# Side-chain swaps in a minibinder against a starvation-inducible DNA-binding protein

The target was the starvation-inducible DNA-binding protein from Brevibacteriaceae.

Target sequence: MTSATLAAQKETVATVAQLMNPMVAELSALSLVGKQAHWHVRGAAFLPVHEYLDTLVDDVREWADTVAERVIALGAPTDGRPAIASTAAASSYPEGYQTVEKTLDLIIDALDKIIALGREAQPALGEADPMSEDVMIEILRGLDKHRWFFDAQRG

Starting binder sequence: MSEAERRAARIARLKPLFRAVQRISYPLKEQLDAAEMELMANPGGENAPEIEELIEELRVQIRPHKAIKKVLRRQLEAEFAAARQ

Predicted starting complex, target first:
């Protein structure tokens, strides 16, 4: 019992870290992409998009910290280095000015990638650690609301 | 019974309780999100006051589950921290 219980706990920690650490990279990358978009959006309706991108950046920075702290609290390391964030699916974003319409498309595409990753991880998180699943669900709810807001700007 | 065995038994009891609270609270949170988005889409709509009332009712229903999860989370985190030592 004692050996099997310790092995199960180590397996739980390893599983949570494997499933949650990619979210740290994706949310960190999105925070940088969000600022890039914020600086370069141009067009007639740019102001609401320009301002709301900072709301997105603030939230994804907080969520990256929440995910990272959960992994640390369980006793596993995470990786927040810029080199790791640069490998994230959400890290792709064109240089230079972008129209409002293109900015919205690009940000929604990035959000969709992160949402898909989190939803794919969620069932295994629930089996391994319901507290880590709870963190993921709260972040997914927030990402869904941001996606809705940007989509509504498209008209 | 060893301390490790007692700890394992506490963890085994606490996880299902946390899951049980989640099963109750998640459908409520889904309803809350839908109501909030409906209100944001049509803030001046005829049903806005009814939607605002539903939002408040859902928040009241969710609040005790949030409090229970906080207690259970604290207990589980303490057990995992002790197991690492």
């Amino acid at each position: 019992m004692t050996s099997a219980t310790l092995a199960a706990q180590k397996e739980t920690v390893a599983t949570v870290a494997q499933l949650m650490n990619p979210m740290v990279a994706e949310l960190s990358a999105l925070s940088l992409v969000g600022k890039q978009a914020h600086w370069h959006v141009r067009g007639a309706a740019f102001l609401p998009v320009h301002e709301y991108l900072d709301t997105l950046v603030d939230d994804v920075r907080e969520w990256a910290d929440t995910v990272a702290e959960r992994v640390i609290a369980l006793g596993a390391p995470t990786d927040g280095r810029p080199a790791i964030a640069s490998t994230a699916a959400a890290s792709s974003y064109p240089e230079g000015y972008q129209t409002v319409e293109k900015t919205l498309d690009l940000i929604i595409d990035a959000l969709d990638k992160i949402i898909a990753l989190g939803r794919e991880a969620q069932p295994a998180l629930g089996e391994a650690d319901p507290m880590s699943e709870d963190v993921m669900i709260e972040i997914l709810r927030g990402l869904d609301k941001h996606r809705w807001f940007f989509d509504a700007q498209r008209g | 019974m060893s301390e490790a065995e007692r700890r394992a038994a506490r963890i085994a009891r606490l996880k299902p309780l946390f899951r049980a609270v989640q099963r109750i609270s998640y459908p409520l949170k889904e309803q809350l999100d839908a109501a909030e988005m409906e209100l944001m889409a049509n803030p001046g709509g005829e049903n806005a006051p009814e939607i605002e009332e539903l939002i408040e009712e859902l928040r009241v229903q969710i609040r005790p589950h949030k409090a229970i999860k906080k207690v259970l989370r604290r207990q589980l985190e303490a057990e995992f921290a002790a197991a690492r030592q």

All structures and binding effects described here, however plausible, were computed rather than measured.

## 1. E36→R

The likely effect of E36→R was much weaker predicted binding. Binder E36 had formed a salt bridge with target K145, and with arginine in its place the binder could no longer be positioned reliably. Replacing an attraction with two neighbouring positive charges was the probable cause. The starting design remained the baseline.

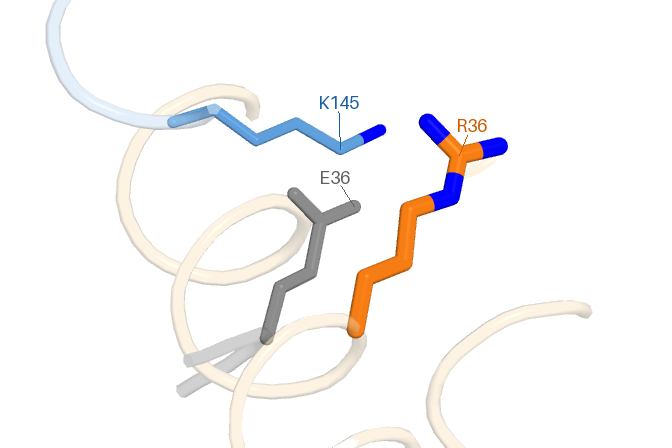
E36→R beside target K145, with the old side chain in gray, the new one in orange and the target in blue. Dashes in these pictures mark polar contacts in a single prediction; the text goes by what most predictions agree on, which may be fewer bonds.

## 2. R19→W/Y26→H

With R19→W/Y26→H, the modelled complex seemed far more loosely bound. Binder R19 had hydrogen-bonded to the backbone of target G126 and E127 and rested on P130, while binder Y26 had hydrogen-bonded to target D134 and lain against I137. The variant had no dependable placement and was dropped. Tryptophan may have fitted poorly, or the shorter histidine may have fallen short of D134.

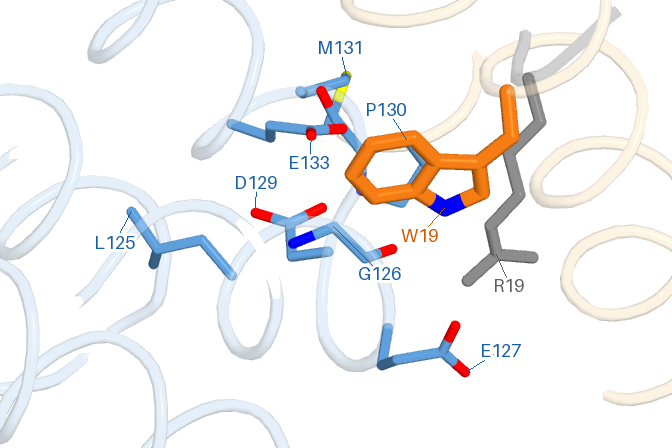
R19→W near target G126, E127 and P130, with the variant laid onto the earlier design's pose.

## 3. F18→M/K69→N/R84→W

With F18→M/K69→N/R84→W, predicted binding weakened. Binder F18 had covered target P130, M131 and D134, whereas methionine reached only M131. Asparagine at 69 also settled on M131, giving up the lysine's salt bridge to D134. Tryptophan at 84 lay against target K10, V13 and G75 but lacked the arginine's hydrogen bonds to the backbone of A73 and L74. The new packing apparently did not repay the lost polar contacts, and the baseline stood.

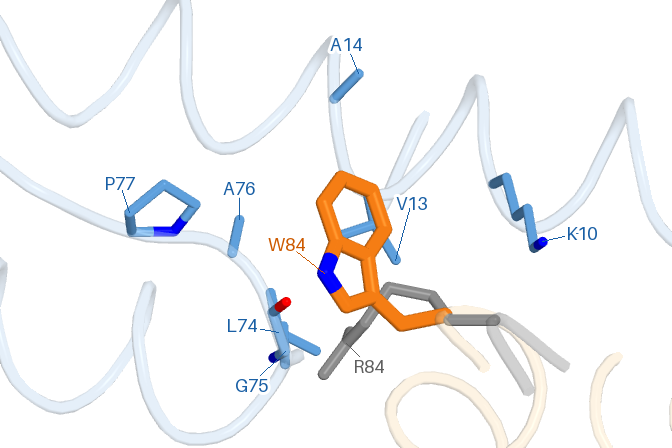
R84→W near target K10, V13, L74 and G75, with the old binder laid onto the new pose.

## 4. P16→E

As far as binding the target went, P16→E was predicted to be highly beneficial. Neither residue made a lasting contact with the target, so the effect appeared indirect. Proline lacks the backbone NH needed for regular helical hydrogen bonding, and its removal may have steadied the binder's first helix. On the second helix, R73, E77 and F80 gained packing against target R70, A73 and V13, respectively, although binder M37 left target W148. This variant became the baseline.

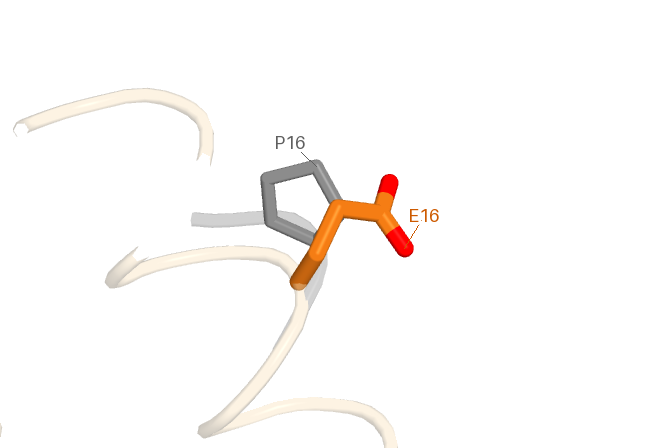
P16→E, with no target residue close enough to be drawn.

## 5. F18→M/K29→N

The likely effect of F18→M/K29→N was stronger predicted binding. Binder M18 kept the phenylalanine's packing on target P130 and M131, though not on D134. Binder K29 had paired with target E138 but also sat close to the positive R141, whereas asparagine lay against R141 with neither charge interaction. Relief of that repulsion may have outweighed the lost salt bridge, although neither swap was tested alone. Binder M37 also returned to target W148, and both swaps were carried forward.

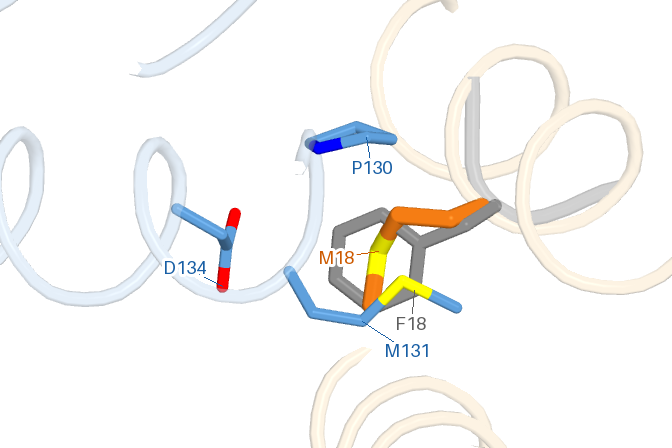
F18→M against target P130, M131 and D134.

## 6. M18→F/D33→S/M40→A

With M18→F/D33→S/M40→A, the modelled complex seemed more loosely bound. Phenylalanine regained contact with target D134, but the neighbouring binder residues Q22 and Y26 lost hydrogen bonds. Serine at 33 gave up the aspartate's salt bridges to target R141 and K145, though binder E30 picked up R141. Alanine at 40 reached only target W148, where methionine had also covered F149. Any of these losses could have contributed, and the baseline was kept.

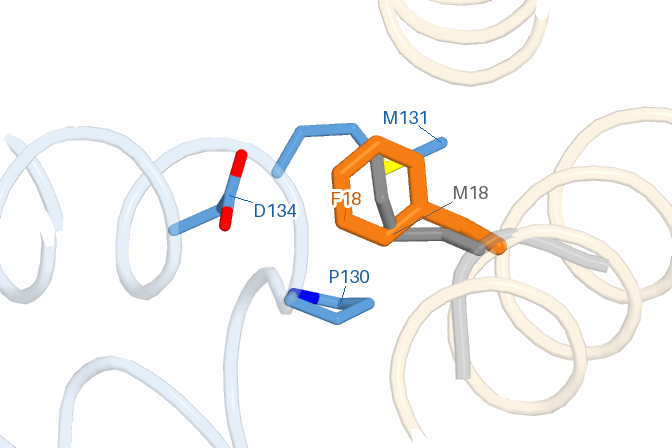
M18→F beside target P130, M131 and D134.

## 7. N29→S/M37→K/R73→M

With N29→S/M37→K/R73→M, predicted binding held steady. Serine at 29 lay against target R141 as asparagine had. Lysine at 37 stayed on target W148 and exchanged packing on K145 for a salt bridge to D144. Methionine at 73 lost the arginine's salt bridge to target D134 but packed against M131, D134 and V135. The swaps were either individually mild or offset one another, and none was retained from this variant.

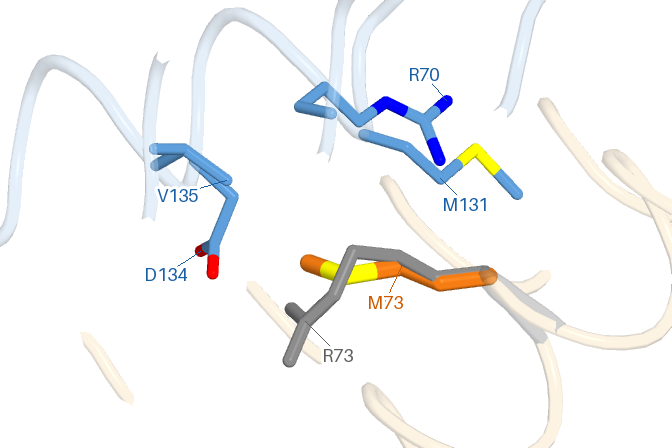
R73→M among target R70, M131, D134 and V135.

## 8. E5→Q/R19→S/A41→K

For binding to the target, E5→Q/R19→S/A41→K was predicted to be strongly detrimental. Binder position 5 stayed clear of the target, and position 41 stayed on target W148. The clearest change was at 19, where serine lost both the hydrogen bond to the target's G126 backbone and the packing on P130. Nearby, binder K15 and M18 lost their holds on target A128 and P130. A short side chain at 19 may have loosened this whole patch, and the variant was discarded.

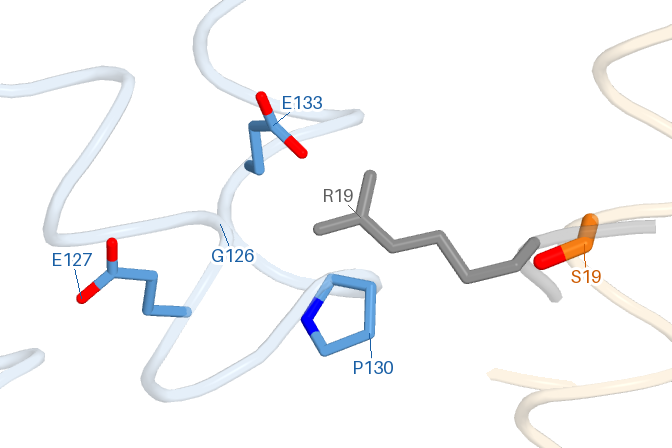
R19→S facing target G126, E127, P130 and E133.

## 9. K69→R/F80→S

The likely effect of K69→R/F80→S was a large fall in predicted binding. Arginine at 69 preserved the lysine's packing and salt bridge with target D134. Binder F80, however, had lain across target Q9, T12, V13 and L74, and serine engaged none of them. Binder I11 and K15 also lost contacts. Uncovering this partly hydrophobic patch was the more plausible cause, and the baseline was unchanged.

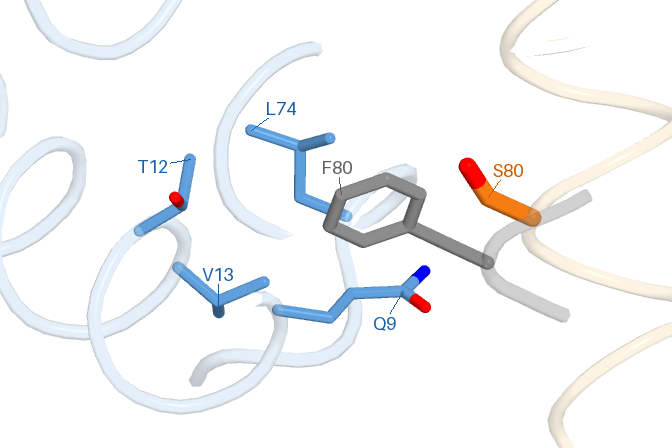
F80→S opposite target Q9, T12, V13 and L74.

## 10. Y26→M/R73→E/F80→M

With Y26→M/R73→E/F80→M, the modelled complex seemed much more loosely bound. Methionine at 26 lost the tyrosine's hydrogen bond to target D134 and only grazed I137. Glutamate at 73 stayed on target M131 but brought a negative charge where arginine had paired with D134. Methionine at 80 retained only target L74, suggesting that hydrophobicity was a poor substitute for the breadth of a ring. With losses at every swapped site, no single cause could be assigned, and the variant was set aside.

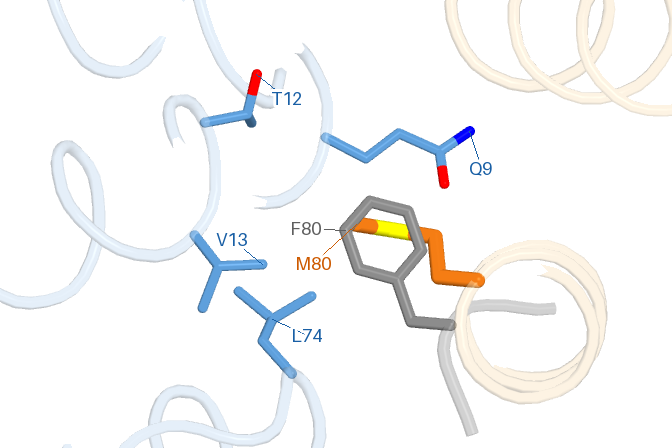
F80→M beside target Q9, T12, V13 and L74.

## 11. A4→E/Q22→E/R73→W

With A4→E/Q22→E/R73→W, predicted binding weakened sharply. Binder A4 had only brushed the target's N-terminus, Q22 had hydrogen-bonded to the backbone of target P130, and R73 had engaged target M131 and D134. No trustworthy arrangement of the complex emerged, so the explanation remained tentative. Glutamate at 22 could not donate the amide's hydrogen bond and would have approached the acidic D134, while tryptophan may have crowded position 73. The baseline stood.

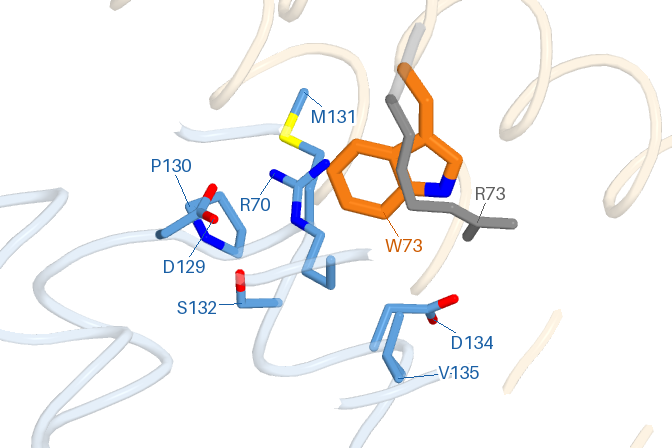
R73→W near target R70, M131, D134 and V135, with the variant laid onto the earlier design's pose.

## 12. A4→D/R73→M/L76→N

As far as binding the target went, A4→D/R73→M/L76→N was predicted to be beneficial. Aspartate at 4 packed against target L6, where alanine had made only glancing contacts nearby. Methionine at 73 gave up the salt bridge to target D134 and lay against R70 and M131. Asparagine at 76 kept the leucine's contact with M131 and added a hydrogen bond to R70, while binder Q22 gained one to D134. A neutral neighbour and a polar partner may together have suited target R70, although no swap could be credited alone. All three entered the baseline.

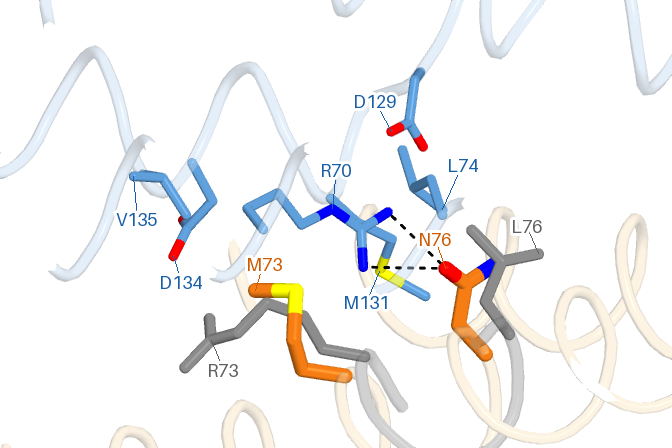
R73→M and L76→N around target R70, M131 and D134.

## 13. A41→D

The likely effect of A41→D was that predicted binding became neither stronger nor weaker. Aspartate rested on target W148 as alanine had, and binder M40 lost contact with target F149 at no evident cost. The added charge found no partner, and alanine was kept.

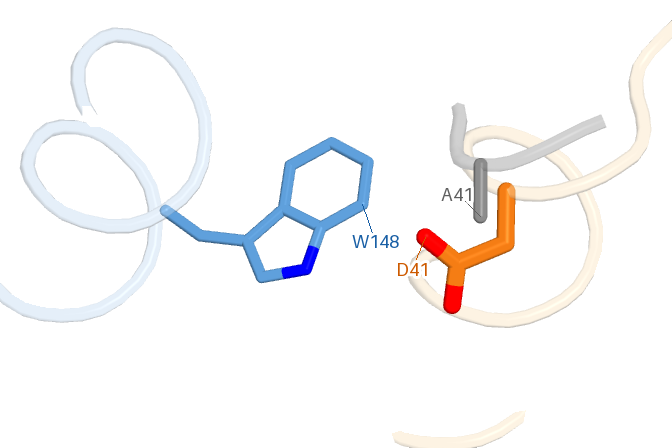
A41→D beside target W148.

## 14. A41→F

With A41→F, the modelled complex seemed just as tightly bound. The ring lay against target W148 but reached nothing that alanine had not. Since neither an acid nor an aromatic mattered, position 41 probably sat at a tolerant rim of the interface. The baseline again stood.

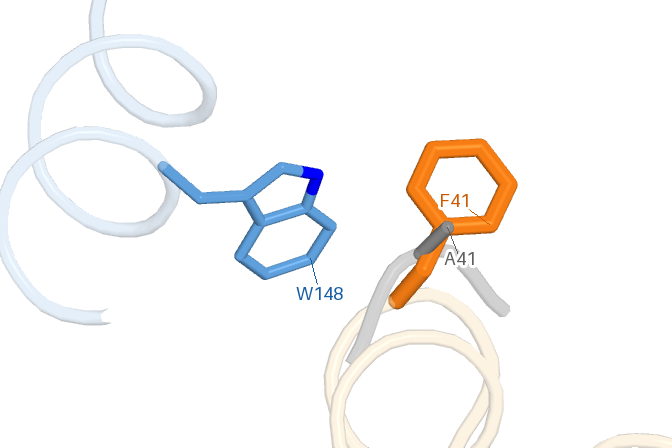
A41→F beside target W148.

## 15. R7→K/A8→E/E36→L

With R7→K/A8→E/E36→L, predicted binding weakened. Binder position 7 still only skimmed target Q9, and position 8 still lay on target T5. Leucine at 36, however, lost the salt bridge to target K145 and scarcely reached it. Together with variant 1, this suggested a preference for an acid there, although binder D4, I11 and M40 also lost packing contacts. The swaps were not kept.

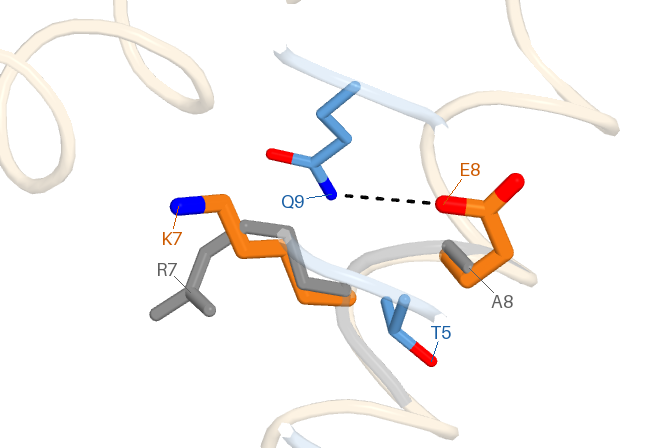
A8→E and R7→K near target T5 and Q9.

## 16. R19→Y/M37→L

For binding to the target, R19→Y/M37→L was predicted to be neutral. Tyrosine reproduced the arginine's hydrogen bond to the backbone of target G126 and its packing on P130, and leucine took over the methionine's contact with target W148. Position 19 therefore seemed to need reach and a suitably placed donor more than a positive charge. The baseline was retained.

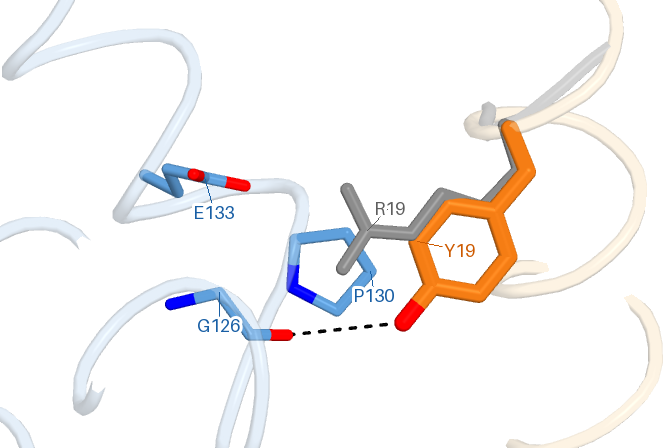
R19→Y against target G126, P130 and E133.

## The final design and what the target favoured

The best design was variant 12, which carried A4→D/P16→E/F18→M/K29→N/R73→M/L76→N and was predicted to bind far better than the starting design.

Final binder sequence: MSEDERRAARIARLKELMRAVQRISYPLNEQLDAAEMELMANPGGENAPEIEELIEELRVQIRPHKAIKKVLMRQNEAEFAAARQ

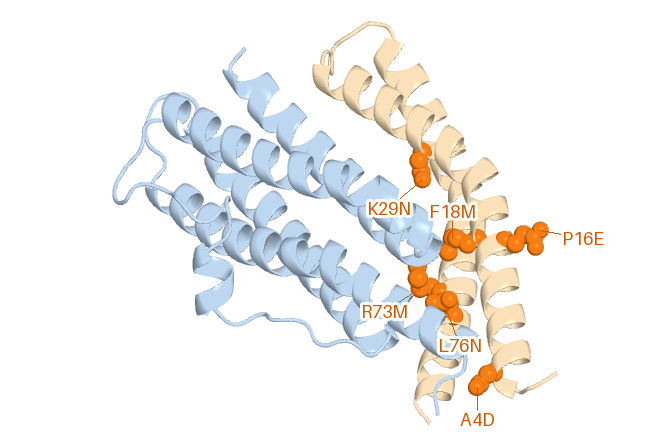
The final complex, with the target in pale blue, the binder in pale orange and the side chains that differ from the start as orange spheres.

The predictions favoured a first helix without proline at binder position 16, and a largely polar grip around target P130 and D134. That grip comprised arginine or tyrosine at 19, hydrogen bonds from Q22 and Y26, and a salt bridge from K69, with M18 covering target P130 and M131.

Opposite target R141 and K145, they favoured acids at binder positions 33 and 36 and a small neutral residue at 29. Binder positions 37 and 40 packed on target W148, with M40 also reaching F149, while 37 and 41 tolerated varied side chains. On the second helix, the preferred arrangement placed M73, N76 and E77 around target R70, the F80 ring over target V13 and L74, and R84 against the backbone of target A73 and L74.

The clearest thing to avoid was arginine at binder position 36. Because the other unfavourable swaps came in groups, the evidence was less direct against serine or tryptophan at 19, an acid at 22, glutamate or tryptophan at 73, shorter side chains at 33 and 40, and replacement of Y26, F80 or R84.